# Tuning a minibinder against a mussel C1q domain

The target is a C1q domain-containing protein from the Unionidae, a family of freshwater mussels, and the sequence here may be just one domain of it. The binding site is a largely hydrophobic surface built mostly from beta strands.

Target sequence: MAKTTFSTIQTIPGILRRKVKGISTKQIGFCVTNANGKITINLNEIVHFDTILHNEGNGFNKQTGMFTCPVPGIYFFVLSVLTSRGSSIGVSIIVDGEIKARSYADGSIAYDQGSISTMVRCEAGHNVWTSVYFGSSIYGDYYSSFSGFLLWGDGSS

Starting binder, a helical design of 63 residues: MSRRRTREEIQAEQKMREAGLDPDGSAEERDELYDMFSRALSRVPPGSPAARQLNAYMRYLRS

Backbone model:
């Protein structure tokens, strides 16, 4: 079991060694937010974040609103959105076209913060994005963000 | 496990297995996963829902 490359994620000895090395030797991650105020997003549209705080590995494309996984592995994604005052918003995290997590925030009386995170496998070249499934606005001014980072890199591609 | 499992424990196991990890492996293997999540915990805001989710994985691995 010293051979760690090309092992499946379910192969225990190889997985443990590659996970440790992947985390310690590769810095892939991003954090994006909105610097501007209220942002209107139509139902089923991708949330576009106007400000890149960091983008190690260059996987996040601000124009598309998508993160493209630069390496195959296990990633951790975090979405946090603040409602506009008096409104509600529902947002999904989508990986390779599949809904992996959904958040909902109900700001009907005041504003509210909805947050969700998920740990998922992402292949190189696959896309990750967020999409509105309910409501139509998010409050910016750095209150809403989308981030992700590599937990565990595979040894093959 | 001799006790009734919480929804948190069931969800933590399921998410780890869906990601291709084995949360019920040897003590050494569980310790390595624990350390991975501990490092990830330093990359999210304290007290956040993400931090609570990572802590749920870590609690499962030491249960």
């Amino acid at each position: 079991m010293a051979k760690t490359t090309f092992s499946t994620i379910q192969t225990i000895p190889g997985i443990l060694r590659r996970k440790v090395k992947g985390i310690s030797t590769k810095q892939i991650g991003f954090c994006v937010t909105n610097a501007n105020g209220k942002i209107t997003i139509n139902l089923n549209e991708i949330v576009h974040f106007d400000t890149i705080l960091h983008n190690e590995g260059n996987g996040f494309n601000k124009q598309t609103g998508m993160f493209t996984c630069p390496v195959p592995g296990i990633y951790f994604f975090v979405l946090s959105v603040l409602t506009s005052r008096g409104s509600s918003i529902g947002v999904s995290i989508i990986v390779d076209g599949e809904i992996k997590a959904r958040s909902y925030a109900d700001g009907s009386i005041a504003y509210d913060q909805g947050s969700i995170s998920t740990m998922v496998r992402c292949e190189a070249g696959h896309n990750v994005w967020t999409s509105v499934y309910f409501g139509s606005s998010i409050y910016g001014d750095y209150y809403s963000s989308f981030s992700g980072f590599l937990l565990w890199g595979d040894g093959s591609s | 496990m001799s006790r009734r499992r919480t929804r948190e424990e069931i969800q933590a196991e399921q998410k780890m297995r869906e990601a291709g990890l084995d949360p019920d492996g040897s003590a050494e293997e569980r310790d390595e996963l624990y350390d991975m999540f501990s490092r990830a915990l330093s990359r999210v805001p304290p007290g956040s829902p993400a931090a609570r989710q990572l802590n749920a994985y870590m609690r499962y691995l030491r249960s």

At the outset, the binder's Met16, Ala19, Leu21, Phe37 and Tyr57 gather around target Met119. Its second helix also reaches target Phe149, Leu151 and Trp152, while its third lies across target Phe76, Val78, Ser115 and Ser117.

Every structure here is predicted, and every effect comes from comparing computed interfaces, with nothing measured. Each variant is built on and judged against the best design so far, called the template. All replacements are in the binder.

1. What is L54F likely to do to binding? It is predicted to weaken it greatly. Leu54, in the third helix, rests against target Phe76, and with phenylalanine there the binder has no reliable placement. Both side chains are hydrophobic, so the ring's size or shape is probably the trouble.

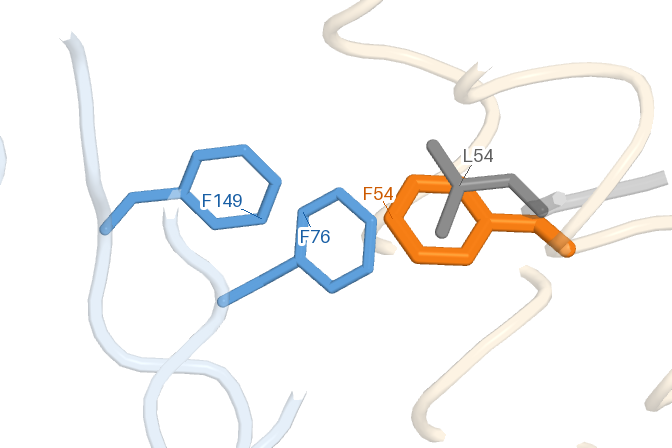
L54F beside target Phe76 and Phe149, with the old side chain in gray, the new one in orange and target residues in blue. In every panel, a dashed line is a polar contact in that particular model; the text goes by what most predictions agree on, which may be fewer bonds.

2. Is predicted binding lost with E29V? No, it is roughly preserved. Glu29, in the second helix, touches target Ile12, whereas valine finds no lasting partner. That contact seems dispensable, but with nothing gained, the template keeps its glutamate.

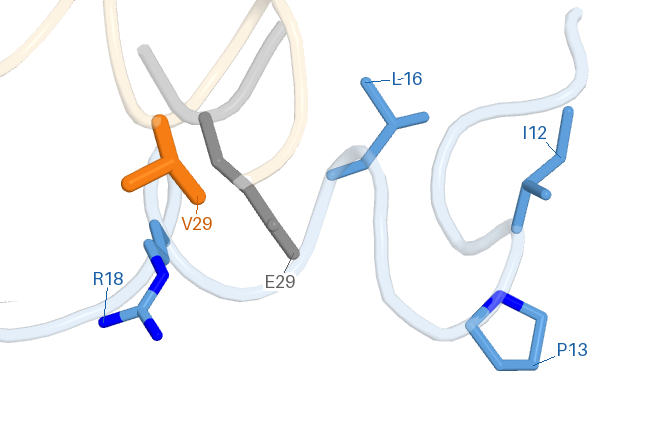
E29V with target Ile12, Pro13, Leu16 and Arg18.

3. How does E32F+A50Q alter the modelled interaction? It diminishes it sharply, leaving the binder's position uncertain. Glu32, in the second helix, has no regular target contact, while Ala50, in the third, nestles against target Phe76 and Val78. A longer, polar glutamine may fit that greasy spot badly, though neither replacement is tested alone.

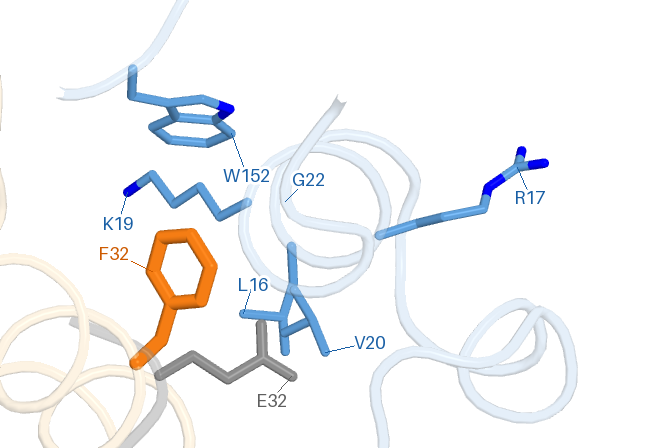
E32F near target Leu16, Lys19, Val20 and Trp152.

4. What is Y57M likely to do to binding? The prediction is a large loss. Tyr57, in the third helix, lies against target Met119, and the methionine version fails to dock convincingly. A flexible chain apparently cannot stand in for the broad ring, its hydroxyl group, or both.

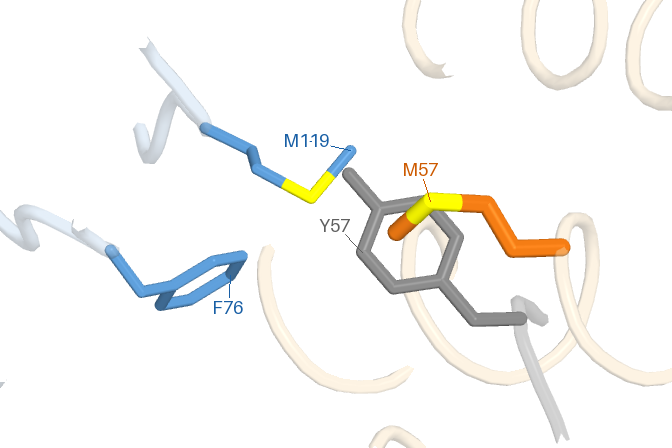
Y57M beside target Phe76 and Met119.

5. Is predicted binding lost with M16V+L33E? Yes, it falls steeply, and no dependable complex emerges. Met16, in the first helix, meets target Met119, while Leu33, in the second, has no consistent target partner. Valine may be too short, or glutamate may disturb the binder's own hydrophobic packing, but the pair cannot separate these explanations.

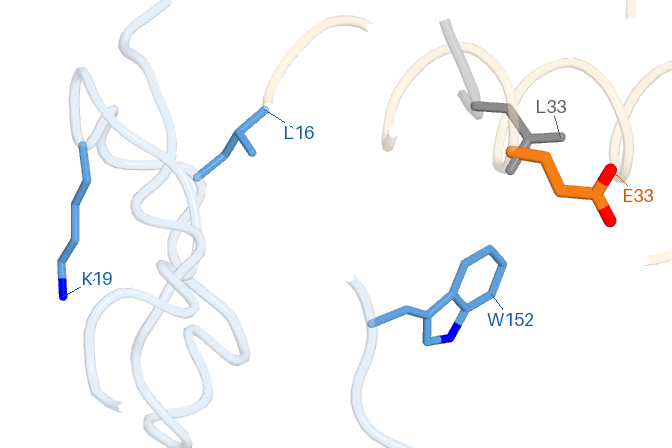
L33E with target Leu16, Lys19 and Trp152.

6. How does E29P alter the modelled interaction? It weakens it, and the docking becomes doubtful. Valine gives up the same contact with target Ile12 at no clear cost, so the likelier cause is proline itself, which restricts the backbone and may distort the second helix.

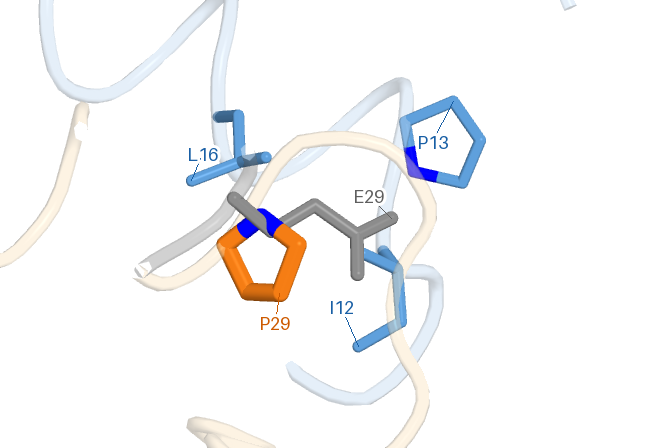
E29P overlaid on the template's pose, near target Ile12, Pro13 and Leu16.

7. What is G20Y likely to do to binding? It is expected to reduce it severely. Gly20, in the loop after the first helix, makes no stable target contact, yet with tyrosine the binder cannot be placed with confidence. The turn may need glycine's backbone freedom or lack room for a ring.

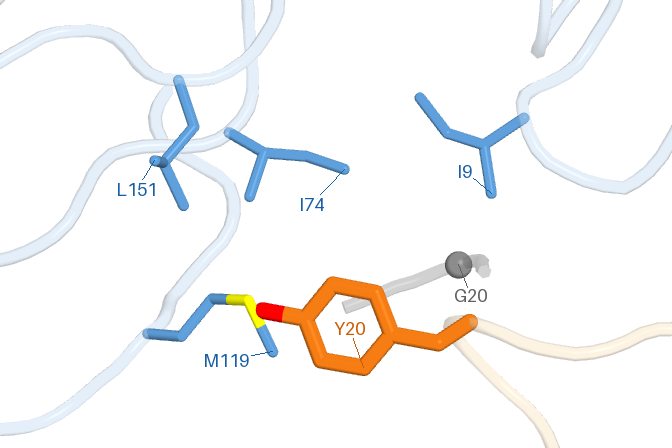
G20Y overlaid on the template's pose, near target Ile9, Ile74, Met119 and Leu151.

8. Is predicted binding lost with E29D+R43Q? Yes, it declines, and the bound arrangement is unclear. Both positions lie in the second helix, where Glu29 meets target Ile12 and Arg43 leans on target Phe149. Since position 29 tolerates valine, suspicion falls on losing the long arginine, although aspartate, a poor helix former, could contribute.

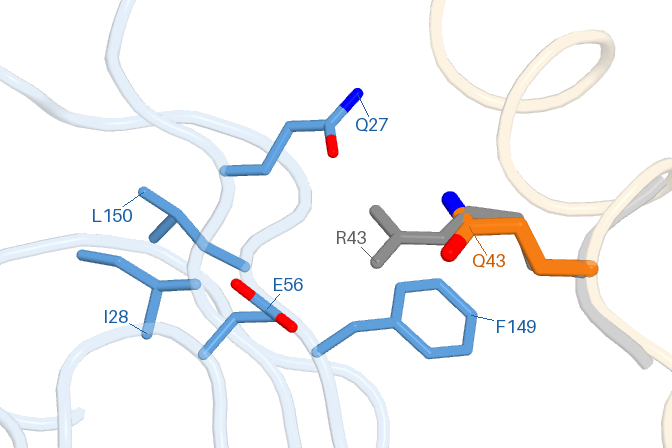
R43Q among target Gln27, Ile28, Glu56, Phe149 and Leu150.

9. How does Q11Y alter the modelled interaction? It enhances it, and this variant becomes the template. Gln11, in the first helix, has no lasting target contact, whereas tyrosine grazes target Ser117 and Thr118. The binder also repositions: its Lys15 gains a hydrogen bond to the backbone of target Lys100, and its Ala19 leaves target Met119. The benefit may owe as much to this new seating as to the ring's reach.

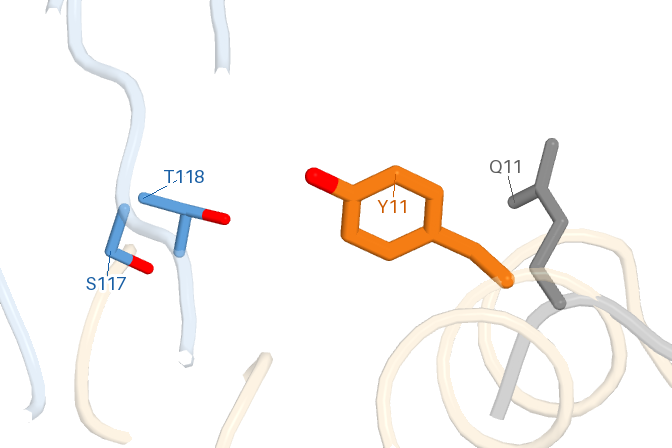
Q11Y beside target Ser117 and Thr118.

10. What is E18Q likely to do to binding? It is predicted to diminish it. Neither side chain at this first-helix position holds on to the target, but the binder moves. Its Ala19 returns to target Met119 and loses a backbone hydrogen bond to target Arg121, and its Lys15 lets go of target Lys100. The negative charge may indirectly support the template's orientation.

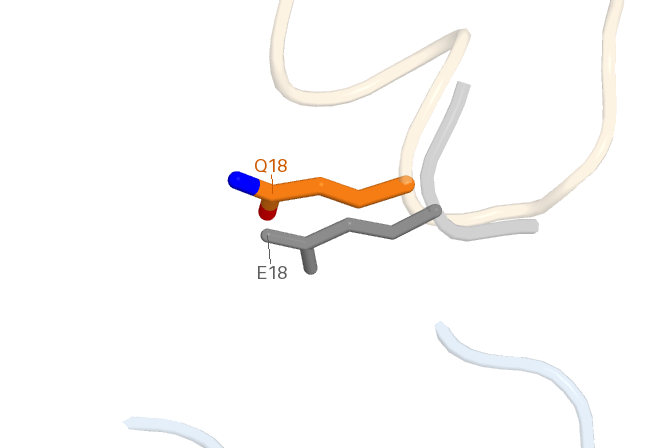
E18Q, with no target residue near enough to draw.

11. Is predicted binding lost with Y57M on the template carrying Tyr11? Yes, it drops heavily again. Tyr57 still sits against target Met119, and methionine again leaves the complex poorly defined. The preference for tyrosine evidently survives the binder's change of position.

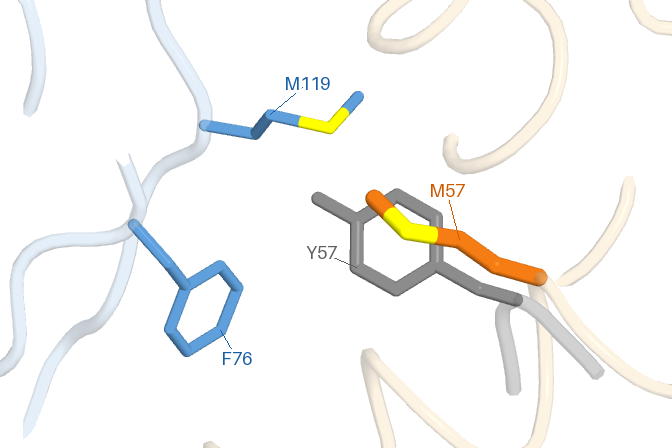
Y57M in the Tyr11 template, with target Phe76 and Met119.

12. How does L21Y+A40V alter the modelled interaction? It weakens it greatly, with no trustworthy docking left. The binder's loop residue Leu21 contacts target Ile74 and Met119, and Ala40, in the second helix, contacts target Phe149. Both replacements add bulk where the surfaces already meet, so crowding at either is plausible.

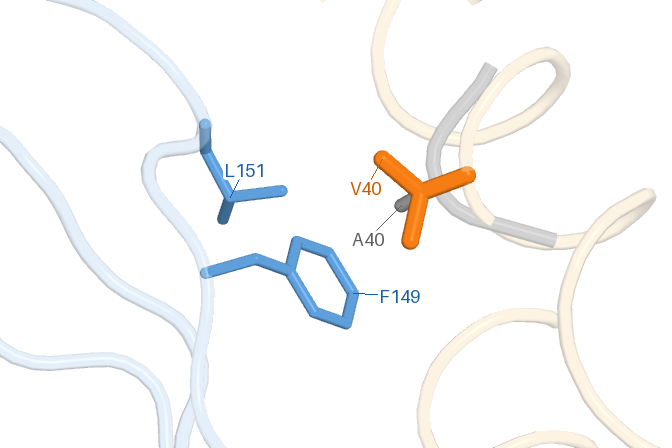
A40V overlaid on the template's pose, by target Phe149 and Leu151.

13. What is A40G+Q53M likely to do to binding? It is predicted to strengthen it, and both replacements join the template. Where Ala40 presses on target Phe149, glycine only skims that ring and target Leu151. In the third helix, Met53 brushes target Ser117, as Gln53 does by this stage. Elsewhere, binder Phe37 gains contact with target Leu151, while binder Leu21 loses target Ile74. Removing a methyl group may let the second helix settle closer, but neither replacement can be credited alone.

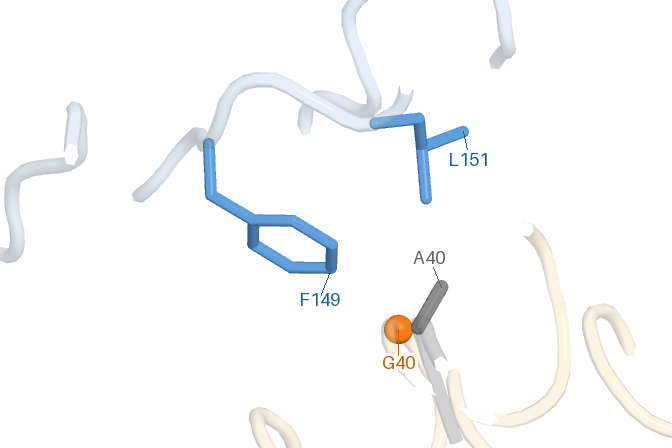
A40G facing target Phe149 and Leu151.

14. Is predicted binding lost with K15L? Yes, by a wide margin. Lys15, in the first helix, donates a hydrogen bond to the backbone of target Lys100. Leucine cannot, and it makes only glancing contact with target Thr118 and Met119 as the binder changes position. This spot seems to call for length and a polar tip.

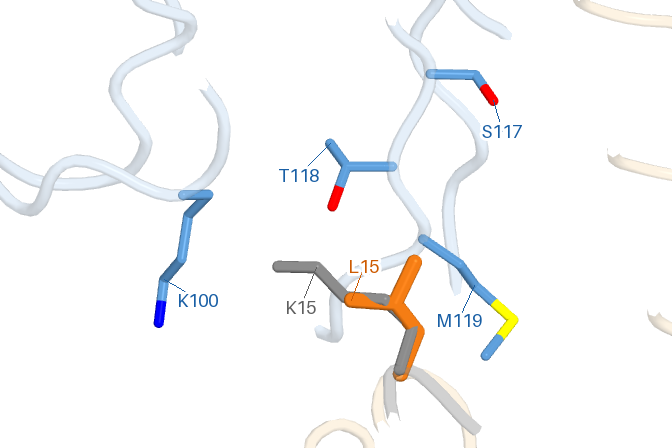
K15L with target Lys100, Ser117, Thr118 and Met119.

15. How does E18Q+Y57M alter the modelled interaction? It diminishes it severely, and the binder finds no convincing seat. Glu18 has no direct hold on the target, while Tyr57 covers target Met119. Each replacement is harmful alone on an earlier template, and combining them here brings no rescue.

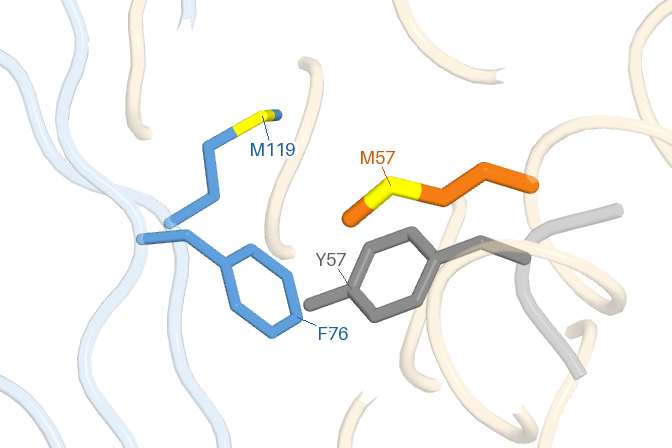
Y57M in the double variant, beside target Phe76 and Met119.

16. What is Y60R likely to do to binding? It is expected to improve it, so Arg60 enters the template. Neither tyrosine nor arginine at this third-helix position keeps contact with the target, so the contacts do not explain the gain.

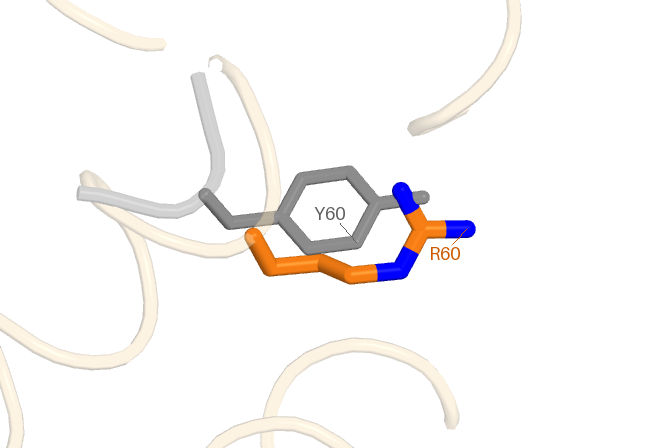
Y60R, with no target residue within drawing distance.

17. Is predicted binding lost with F37K? Yes, the loss is large and the binder's placement becomes unreliable. Phe37, in the second helix, bridges target Met119 and Leu151. Lysine removes the ring and probably pushes a charge into this hydrophobic patch, where shedding its surrounding water would be costly.

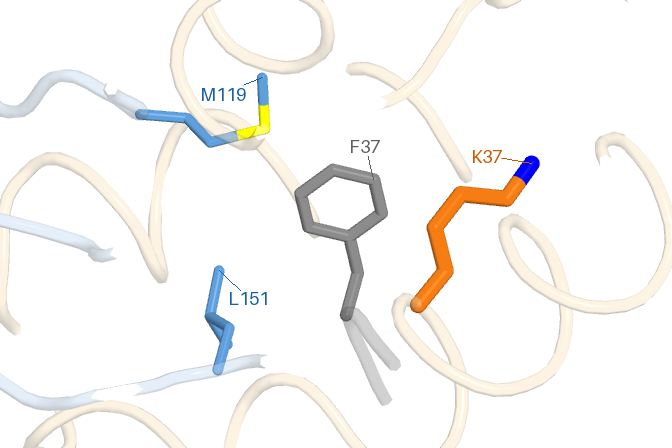
F37K overlaid on the template's pose, by target Met119 and Leu151.

18. How does Y11H+G40Y alter the modelled interaction? It weakens it greatly. In this template, Tyr11 hydrogen-bonds to target Thr118 and the backbone of target Ser117. Histidine keeps only the backbone bond and adds contact with target Ile116, while Tyr40 presses on target Phe149, which glycine merely skims. The binder moves, bringing its Lys15, Ala19 and Leu21 against target Thr118, Met119 and Trp152, respectively. In exchange, its Ala19 loses the bond to target Arg121, its Met36 leaves target Ile74, and its Arg43 leaves target Phe149. The new ring may displace that arginine, though histidine could share the blame.

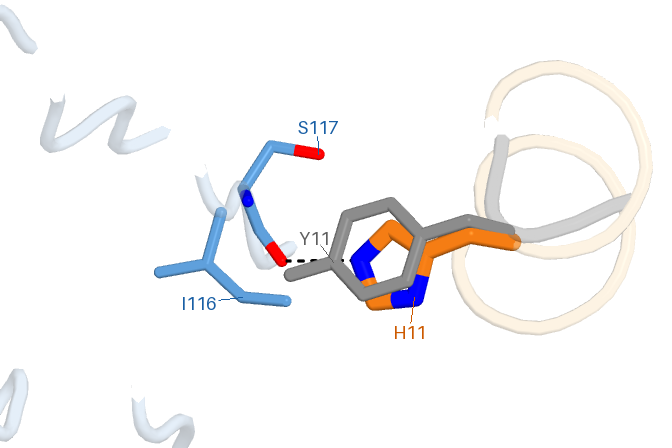
Y11H by target Ile116 and Ser117, with the template overlaid on the new pose.

The best design overall carries Q11Y+A40G+Q53M+Y60R. It is predicted to bind far better than the starting design, with a confidently modelled interface.

Final sequence: MSRRRTREEIYAEQKMREAGLDPDGSAEERDELYDMFSRGLSRVPPGSPAARMLNAYMRRLRS

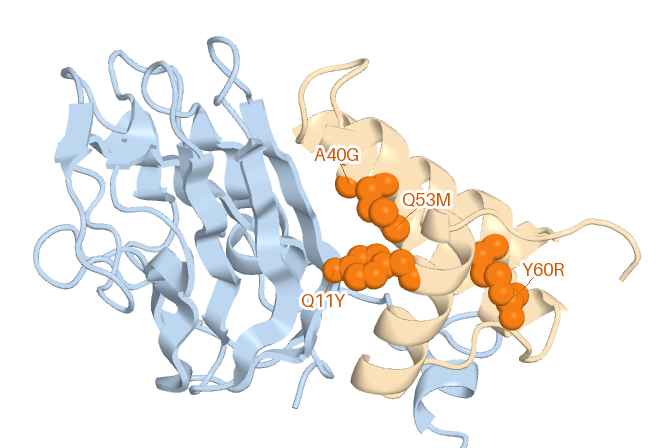
The final complex, with the target in pale blue, the binder in pale orange and side chains that differ from the start as orange spheres.

The predictions favor a binder that covers this target's hydrophobic strands with closely fitted side chains. Binder Met16, Leu21, Phe37 and Tyr57 surround target Met119, with the aromatic rings at 37 and 57 strongly preferred over the alternatives tried. Binder Met36 spans target Ile74, Leu151 and Trp152, while binder Val44, Ala50 and Leu54 meet target Phe149, Val78 and Phe76, respectively.

Around that patch, they favor long side chains with polar tips that reach the target's backbone: binder Tyr11 to target Ser117, binder Lys15 to target Lys100, binder Arg43 to target Ile28 and Leu150, and binder Tyr57 to target Met119. The binder's Glu18, Gly20 and Arg60 are also preferred, despite lacking direct contacts.

They disfavor a charge like lysine's at binder position 37, leucine at 15, proline at 29 and a large ring at 20 or 54. Keeping binder positions 40 and 50 small, and 21 no larger than leucine, also looks prudent, though that evidence comes only from paired replacements.